# Minibinder mutations against a DUF4258 domain-containing protein

The target is a DUF4258 domain-containing protein from Actinomycetes.

Target sequence: MISDVIEWDENNLDHACRRLTAVEIEQVISNAASYRRHRRYPDRVLFTDSAHGGKRATVVARYDAGRRRIRPITAWEEP

Starting binder sequence: MIKEKMVEVARQNPGKTFIETVELFVEEFPQYSVPEAFEALFELATSPDGKVEAKLEPNDGGKVMRFYAKQ

Computed backbone of the complex, before any changes:
Amino acid sequence: MISDVIEWDENNLDHACRRLTAVEIEQVISNAASYRRHRRYPDRVLFTDSAHGGKRATVVARYDAGRRRIRPITAWEEP
Amino acid sequence: MIKEKMVEVARQNPGKTFIETVELFVEEFPQYSVPEAFEALFELATSPDGKVEAKLEPNDGGKVMRFYAKQ
């Protein structure tokens, strides 16, 4: 299991949370058993899993494996 | 009730992350699944009358979300 830290600051909080709240994003990343790499941007990863109320969502984040940091970029609810 | 138990775990373990709090909870109450614990903590931290507060706090040049029981 990945024990990486989810990192926030003024540079990502506002735009990452336009569709999901920060707590919802935390829940999706924490629930996800695995992630997949972005096809075009190799430093980005996607988490898709359950959020509040059983809805599913995808979070795109920058993953810095050397620092063990996950920085959310954007998120949206899946149909 | 799972929420009352979760508030107590957060009270006894203040300032832990979302994952850490859930792990401590299922360790103490193994009858609950990890998804059930995540949902309980989420609802406590986001509900208007919820008894857990989520705070963004400094950590190694950035911020992480940490959880606290309110009373």
């Amino acid at each position: 299991m990945i024990s990486d830290v989810i990192e926030w600051d003024e540079n990502n909080l506002d735009h990452a949370c336009r569709r999901l709240t920060a707590v919802e994003i935390e829940q999706v990343i924490s629930n996800a058993a695995s992630y997949r790499r972005h096809r075009r941007y190799p430093d980005r990863v996607l988490f898709t899993d359950s959020a509040h109320g059983g809805k599913r969502a995808t979070v795109v984040a920058r993953y810095d494996a050397g620092r063990r940091r996950i920085r959310p970029i954007t998120a949206w609810e899946e149909p | 009730m799972i929420k009352e138990k979760m508030v107590e775990v957060a009270r006894q373990n203040p300032g832990k992350t979302f994952i850490e709090t859930v792990e401590l909870f299922v360790e103490e109450f193994p009858q609950y699944s990890v998804p059930e614990a995540f949902e309980a903590l989420f609802e406590l931290a986001t509900s208007p009358d919820g008894k857990v507060e989520a705070k963004l706090e400094p950590n190694d040049g950035g911020k992480v979300m940490r959880f606290y029981a309110k009373q």

None of these binders has been made or assayed, so every structure and binding effect described here is a prediction.

## Trial 1: leucine 56 to valine, valine 64 to serine

What do smaller side chains do on the binder's strands?

The variant ranks worse than the starting design, which remains the baseline. Originally, Leu56 rests against target Trp8 and Leu13, and Val64 against target Val5. The variant cannot be placed reliably. Lost hydrophobic surface is a plausible cause, but either mutation could be responsible.

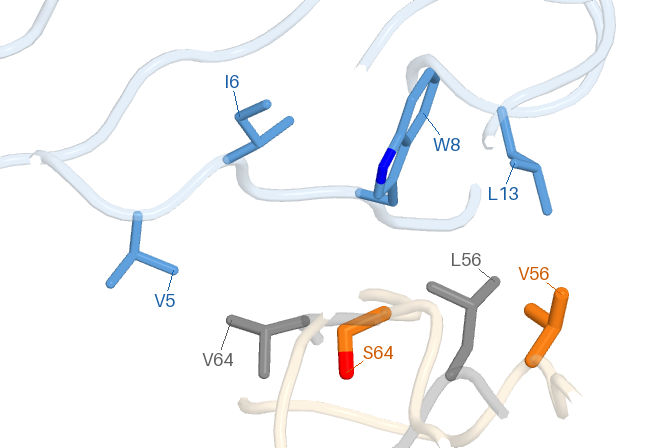
Leucine 56 to valine and valine 64 to serine, with old side chains gray, new ones orange, and target Val5, Trp8 and Leu13 blue. Dashes in these pictures mark polar contacts in a single prediction; the text goes by what most predictions agree on, which may be fewer bonds.

## Trial 2: glutamate 39 to glutamine, phenylalanine 42 to asparagine

How do two amides fare on the binder's third helix?

They score below the baseline. Glu39 hydrogen-bonds to target Gln27, while Phe42 covers target Val23, Glu24, Gln27 and His52. A charge and a ring disappear together, and the resulting pose is too uncertain to show which matters.

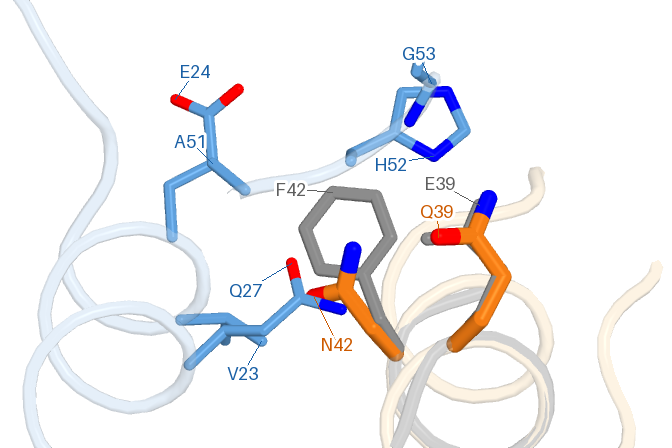
Glutamate 39 to glutamine and phenylalanine 42 to asparagine, overlaid on the earlier pose near target Val23, Gln27 and His52.

## Trial 3: aspartate 60 to asparagine, methionine 65 to isoleucine

What if a binder loop becomes less acidic and the second strand gains a branched residue?

This pair ranks worse. Asp60 forms a salt bridge with target Arg69, and Met65 lies against target Ala22, Val23 and Glu26. Asparagine lacks the charge and isoleucine branches near the backbone, but without a dependable pose neither can be singled out.

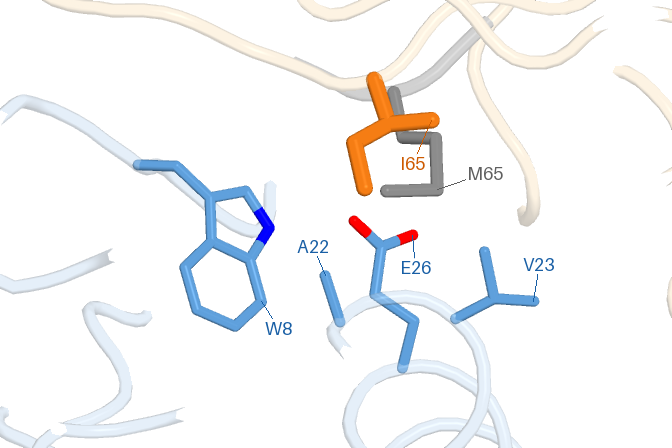
Methionine 65 to isoleucine, beside target Ala22, Val23 and Glu26.

## Trial 4: glycine 62 to tryptophan

What happens when the smallest residue becomes the largest on the binder's second strand?

The design ranks far better and becomes the baseline. Gly62 only grazes target Glu7 and Trp8, whereas Trp62 spreads across both and reaches target Asp9 and Arg71. Binder Glu23 also meets target Met1. The surface buried by the broad ring probably outweighs the loss of the salt bridge between binder Asp60 and target Arg69.

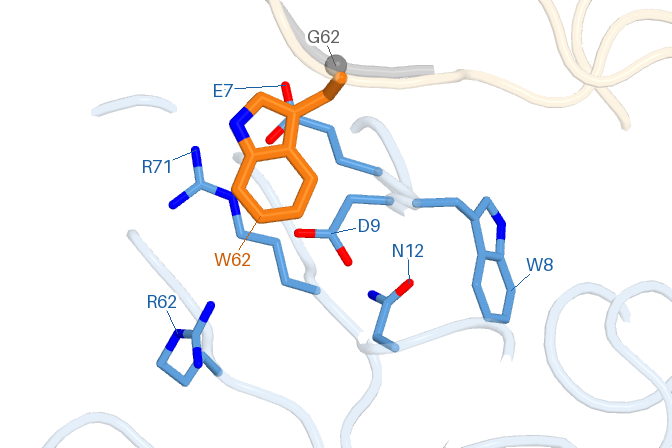
Glycine 62 to tryptophan, with target Glu7, Trp8, Asp9 and Arg71.

## Trial 5: glutamate 39 to arginine, methionine 65 to glutamine

How does the binder respond to a reversed helix charge and a more polar strand?

It scores far below the baseline, with no trustworthy pose. In the baseline, Glu39 hydrogen-bonds to target Gln27, His52 and the Gly53 backbone. Arginine cannot replace it as an acceptor, and glutamine puts an amide where Met65 meets target Ala22 and Val23. Either could be costly.

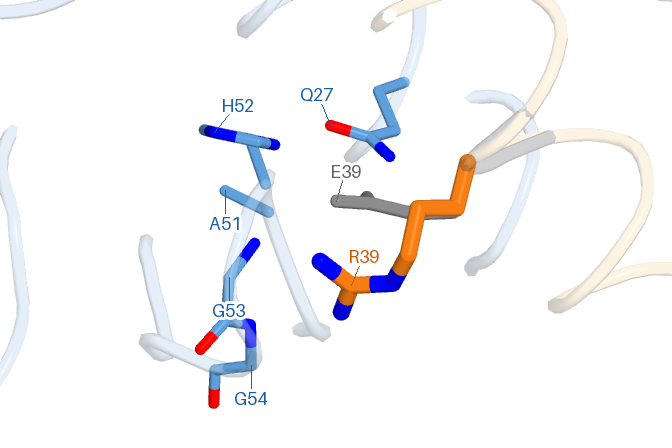
Glutamate 39 to arginine, overlaid on the earlier pose near target Gln27, His52 and Gly53.

## Trial 6: isoleucine 19 to valine, glutamate 39 to leucine

What comes of trimming a residue on the binder's second helix and making its third less polar?

The result ranks far worse. Ile19 only brushes target Ser3 and Ser30, while leucine cannot make Glu39's side-chain hydrogen bonds. That casts suspicion on position 39, though the mutations are not separated and the pose is unresolved.

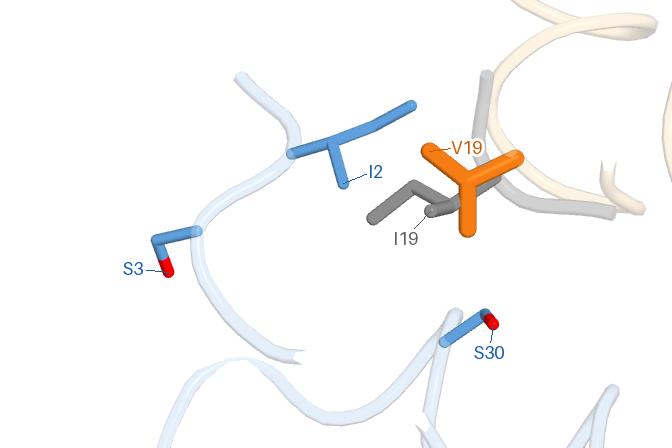
Isoleucine 19 to valine, near target Ile2, Ser3 and Ser30.

## Trial 7: isoleucine 19 to serine, lysine 63 to methionine

How does a hydroxyl on the binder's second helix combine with an uncharged strand residue?

Together they rank better, and both enter the baseline. Where Ile19 hardly reaches the target, Ser19 contacts target Ile2 and hydrogen-bonds to its backbone and to target Ser30. Met63 keeps lysine's backbone hydrogen bond and packing with target Trp8, and adds target Asp9. Either mutation, or both, may supply the gain.

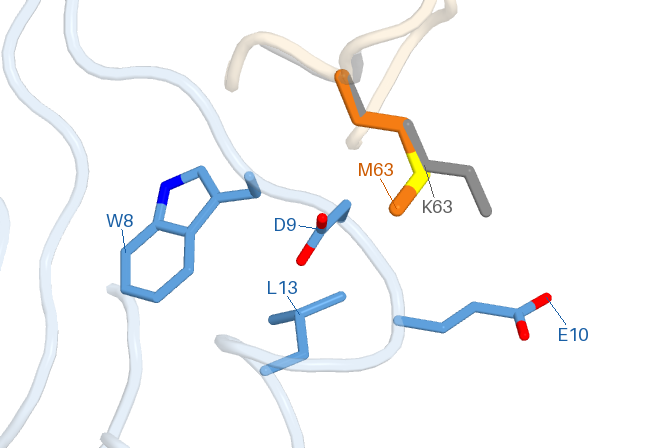
Lysine 63 to methionine, with target Trp8, Asp9 and Glu10.

## Trial 8: methionine 65 to leucine

Are these hydrophobic residues interchangeable on the binder's second strand?

Leucine scores below methionine here. It retains target Val23 and Glu26 but loses target Ala22, although binder Phe18 gains target Val23. The shorter, branched chain may fit less closely in this setting.

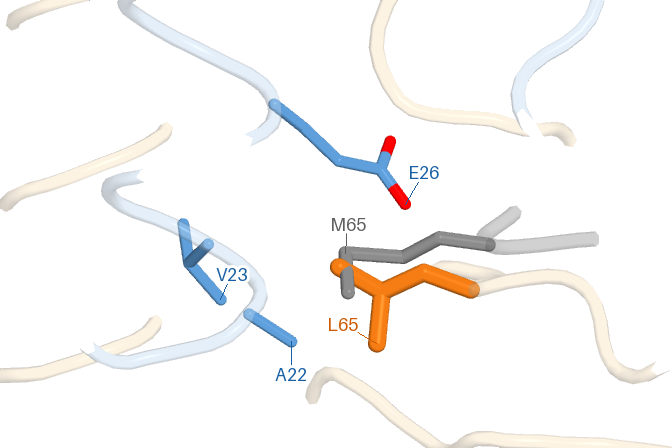
Methionine 65 to leucine, beside target Ala22, Val23 and Glu26.

## Trial 9: glutamate 39 to aspartate

Does the length of this acid on the binder's third helix matter?

The variant ranks about level, and the baseline keeps glutamate. Asp39 still bonds to target Gln27 and touches target His52, but gives up the hydrogen bonds to target His52 and Gly53. Binder Ser19 also loses its bond to target Ser30. New contacts with target Met1 and Ser3 may compensate.

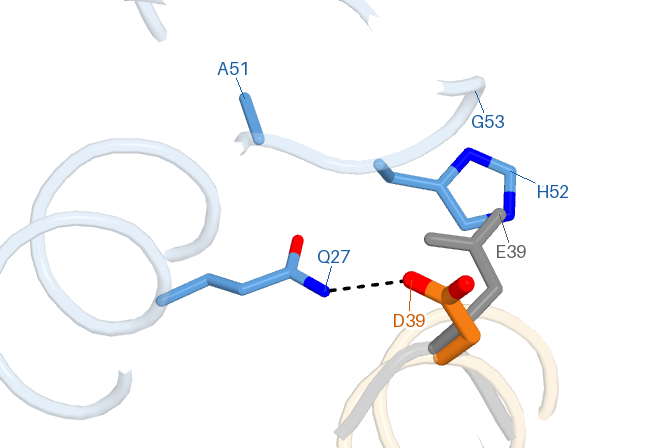
Glutamate 39 to aspartate, with target Gln27, His52 and Gly53.

## Trial 10: methionine 65 to glutamine

What does this strand amide do by itself?

It puts the binder far below the baseline. Met65 nestles against target Ala22, Val23 and Glu26, while the variant has no reliable placement. Glutamine is similar in length, so its polarity is the likelier problem beside alanine and valine.

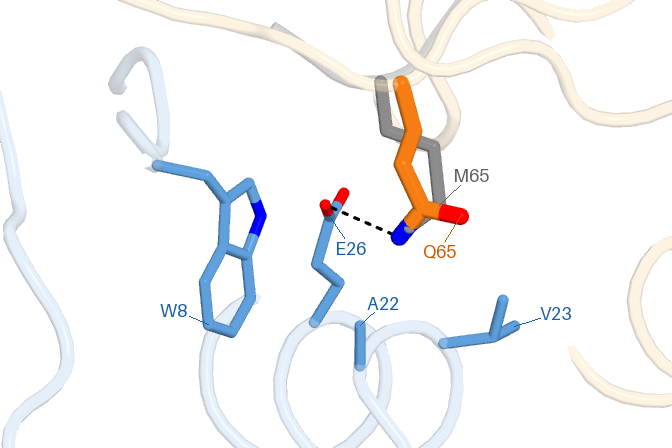
Methionine 65 to glutamine, near target Ala22, Val23 and Glu26.

## Trial 11: leucine 56 to tyrosine, methionine 65 to leucine

What if a ring on the binder's first strand accompanies leucine on the second?

The combination ranks far worse. Tyr56 keeps target Trp8 and Leu13 and adds target Ala22, Leu65 keeps methionine's partners, and binder Val64 loses target Val5. Since Leu65 alone costs less, tyrosine appears to deepen the penalty despite its added contact.

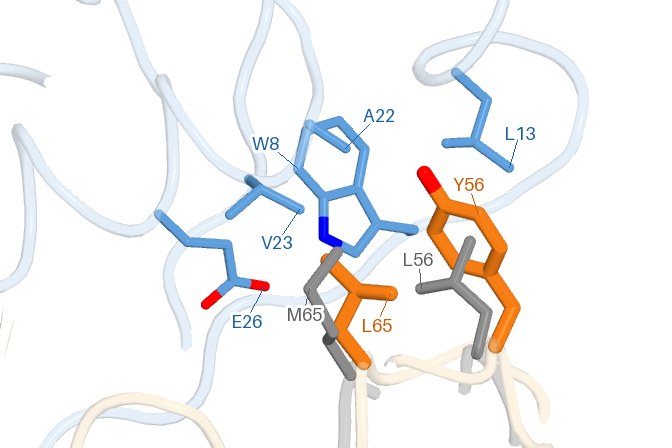
Leucine 56 to tyrosine and methionine 65 to leucine, with target Trp8, Leu13, Ala22 and Val23.

## Trial 12: phenylalanine 38 to methionine

How does a flexible chain compare with a ring on the binder's third helix?

Methionine scores far below phenylalanine. Both touch target Ser30 and Asn31, though binder Phe18 loses target Glu26 in the variant. The rigid ring may brace the interface, but the contacts do not explain so large a drop.

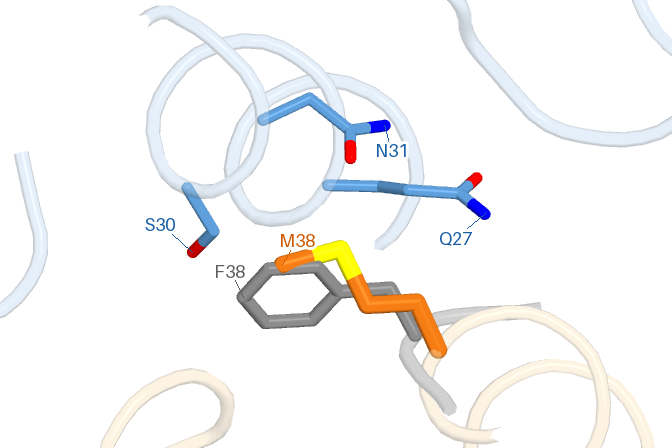
Phenylalanine 38 to methionine, beside target Gln27, Ser30 and Asn31.

## Trial 13: leucine 56 to tyrosine

How does the binder's first strand take tyrosine alone?

This mutation ranks far worse. Tyr56 meets target Trp8 and Leu13 just as leucine does, so the contacts offer no explanation. Its bulk or hydroxyl may suit this hydrophobic patch poorly.

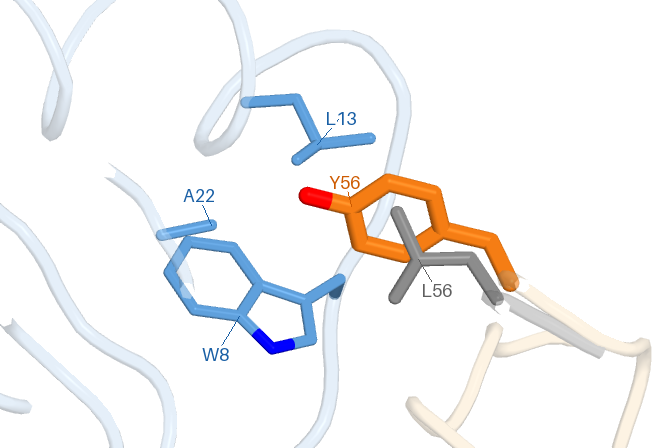
Leucine 56 to tyrosine, near target Trp8, Leu13 and Ala22.

## Trial 14: phenylalanine 42 to tryptophan

What does a larger ring do on the binder's third helix?

The design falls far below the baseline. Phe42 sits among target Val23, Glu24, Gln27 and His52, but no convincing arrangement emerges with tryptophan. Crowding is one possible reason.

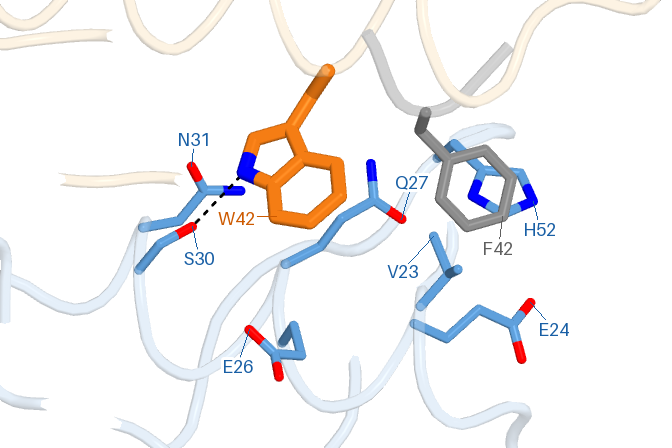
Phenylalanine 42 to tryptophan, with target Val23, Glu24, Gln27 and His52.

## Trial 15: phenylalanine 42 to leucine

What about a branched chain at the same binder position?

Leucine also ranks far worse. It keeps target Val23, Gln27 and His52 but loses target Glu24. Binder Glu39 also loses its hydrogen bonds to target His52 and Gly53, suggesting that leucine disturbs its neighbor. Trial 9 tolerates losing those bonds, however, so this is at most a partial explanation.

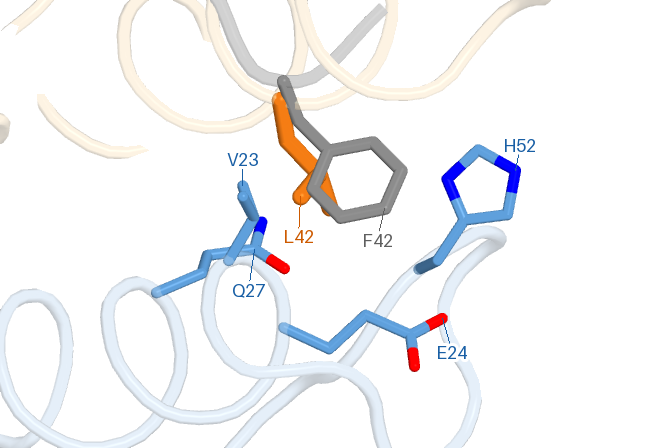
Phenylalanine 42 to leucine, among target Val23, Glu24, Gln27 and His52.

## Trial 16: phenylalanine 42 to alanine, methionine 65 to leucine

How does a methyl group on the binder's helix pair with leucine on its strand?

The pair scores above the baseline and is carried forward. Ala42 touches only target His52, while Leu65 contacts target Ala22, Val23 and Glu26. Binder Phe18 gains target Val23 and binder Met63 gains target Glu10, although the Ser19 bond to target Ser30 and some packing at target Asn31 and His52 disappear.

Leu65 alone ranks worse against the same baseline, so alanine makes the difference in its presence. Perhaps the small side chain lets the surfaces settle in a way that leucine or tryptophan at position 42 does not.

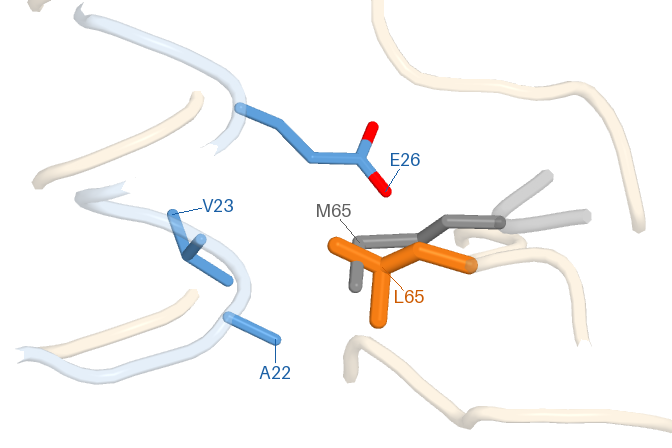
Methionine 65 to leucine, with target Ala22, Val23 and Glu26.

## Trial 17: glutamate 39 to serine, methionine 63 to leucine

What follows from shortening a helix residue and a strand residue in the binder?

The variant ranks worse. Ser39 scarcely reaches target Gln27 and makes none of glutamate's hydrogen bonds. Leu63 preserves the backbone bond to target Trp8 but loses target Glu10. Both losses may contribute, despite a new contact between binder Thr46 and target Val23.

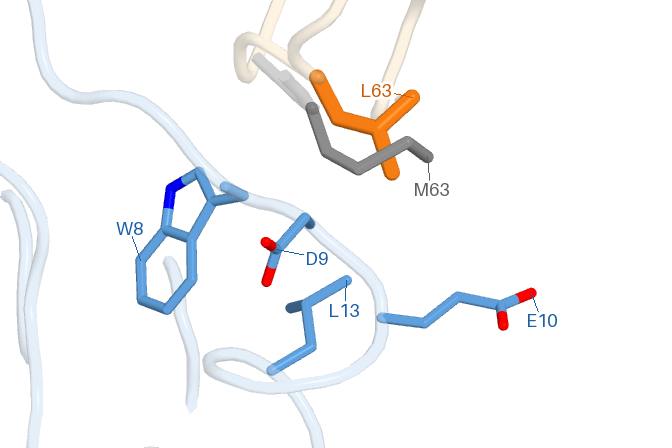
Methionine 63 to leucine, near target Trp8, Asp9 and Glu10.

## Trial 18: glutamate 39 to leucine, tryptophan 62 to lysine

What if the binder's helix sheds a negative charge while its strand gains a positive one?

This design scores far below the baseline. Leu39 touches target His52 without glutamate's hydrogen bonds, and binder Glu43 loses that histidine. Lys62 keeps target Glu7 and forms a salt bridge with target Asp9, but lies near the positive target Arg71. A neutral ring may suit this mixed-charge patch better, though neither mutation is isolated.

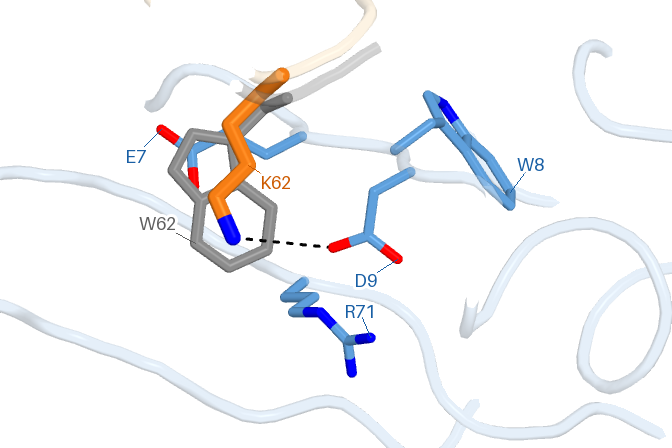
Tryptophan 62 to lysine, beside target Glu7, Asp9 and Arg71.

## Trial 19: tryptophan 62 to glutamate, leucine 65 to glutamate

How do two acids fare on the binder's second strand?

They rank far worse, and the baseline stands. The pose is uncertain, but repulsion is plausible: Trp62 borders target Glu7 and Asp9, and Leu65 borders target Glu26. Both mutations also remove hydrophobic surface.

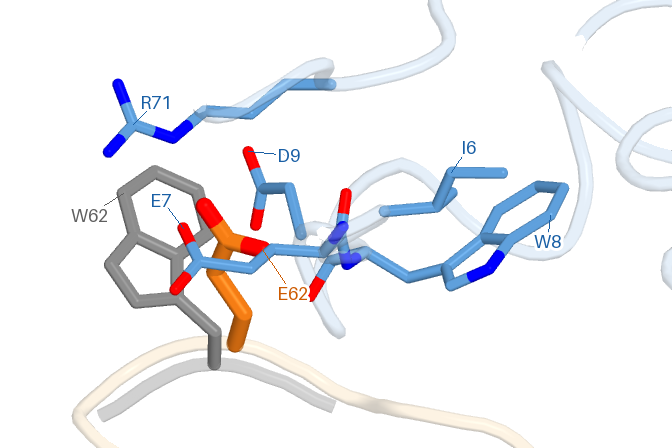
Tryptophan 62 to glutamate, overlaid on the earlier pose near target Glu7, Asp9 and Arg71.

## What the predictions favor

The best design comes from trial 16. It ranks far better than the start and has a confidently predicted interface. It carries isoleucine 19 to serine, phenylalanine 42 to alanine, glycine 62 to tryptophan, lysine 63 to methionine and methionine 65 to leucine.

Final binder sequence: MIKEKMVEVARQNPGKTFSETVELFVEEFPQYSVPEAFEALAELATSPDGKVEAKLEPNDGWMVLRFYAKQ

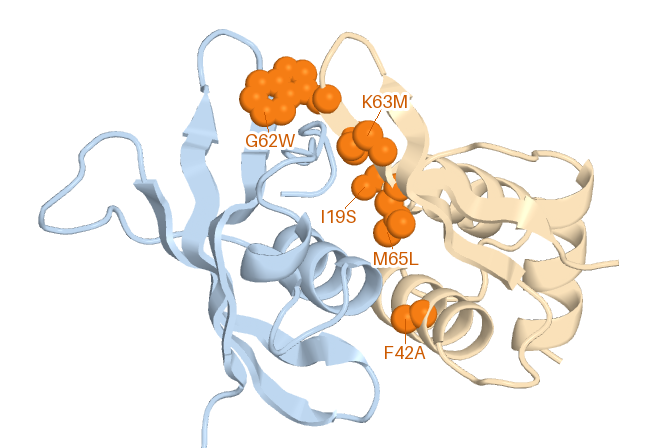
The final complex, with the target pale blue, the binder pale orange and side chains that differ from the start as orange spheres.

On the binder's strands, the predictions favor a broad aromatic at position 62, over target Glu7, Asp9 and Arg71, and a backbone hydrogen bond from position 63 to target Trp8. Leucine suits position 56, against target Trp8 and Leu13. Position 65 calls for a hydrophobic chain against target Ala22, Val23 and Glu26, with leucine favored only alongside binder Ala42.

On the binder's helices, they favor phenylalanine at 38 by target Ser30, an acid at 39 that bonds to target Gln27, and alanine at 42 when paired with Leu65. Ser19, favored together with Met63, bonds to the backbone of target Ile2. Binder Phe18, Glu43 and Thr46 complete the interface but are never varied.

The predictions argue against polar or charged residues at binder position 65, tyrosine at 56, methionine at 38, and leucine or tryptophan at 42. Every variant without an acid at 39 also ranks worse, though each carries a second mutation.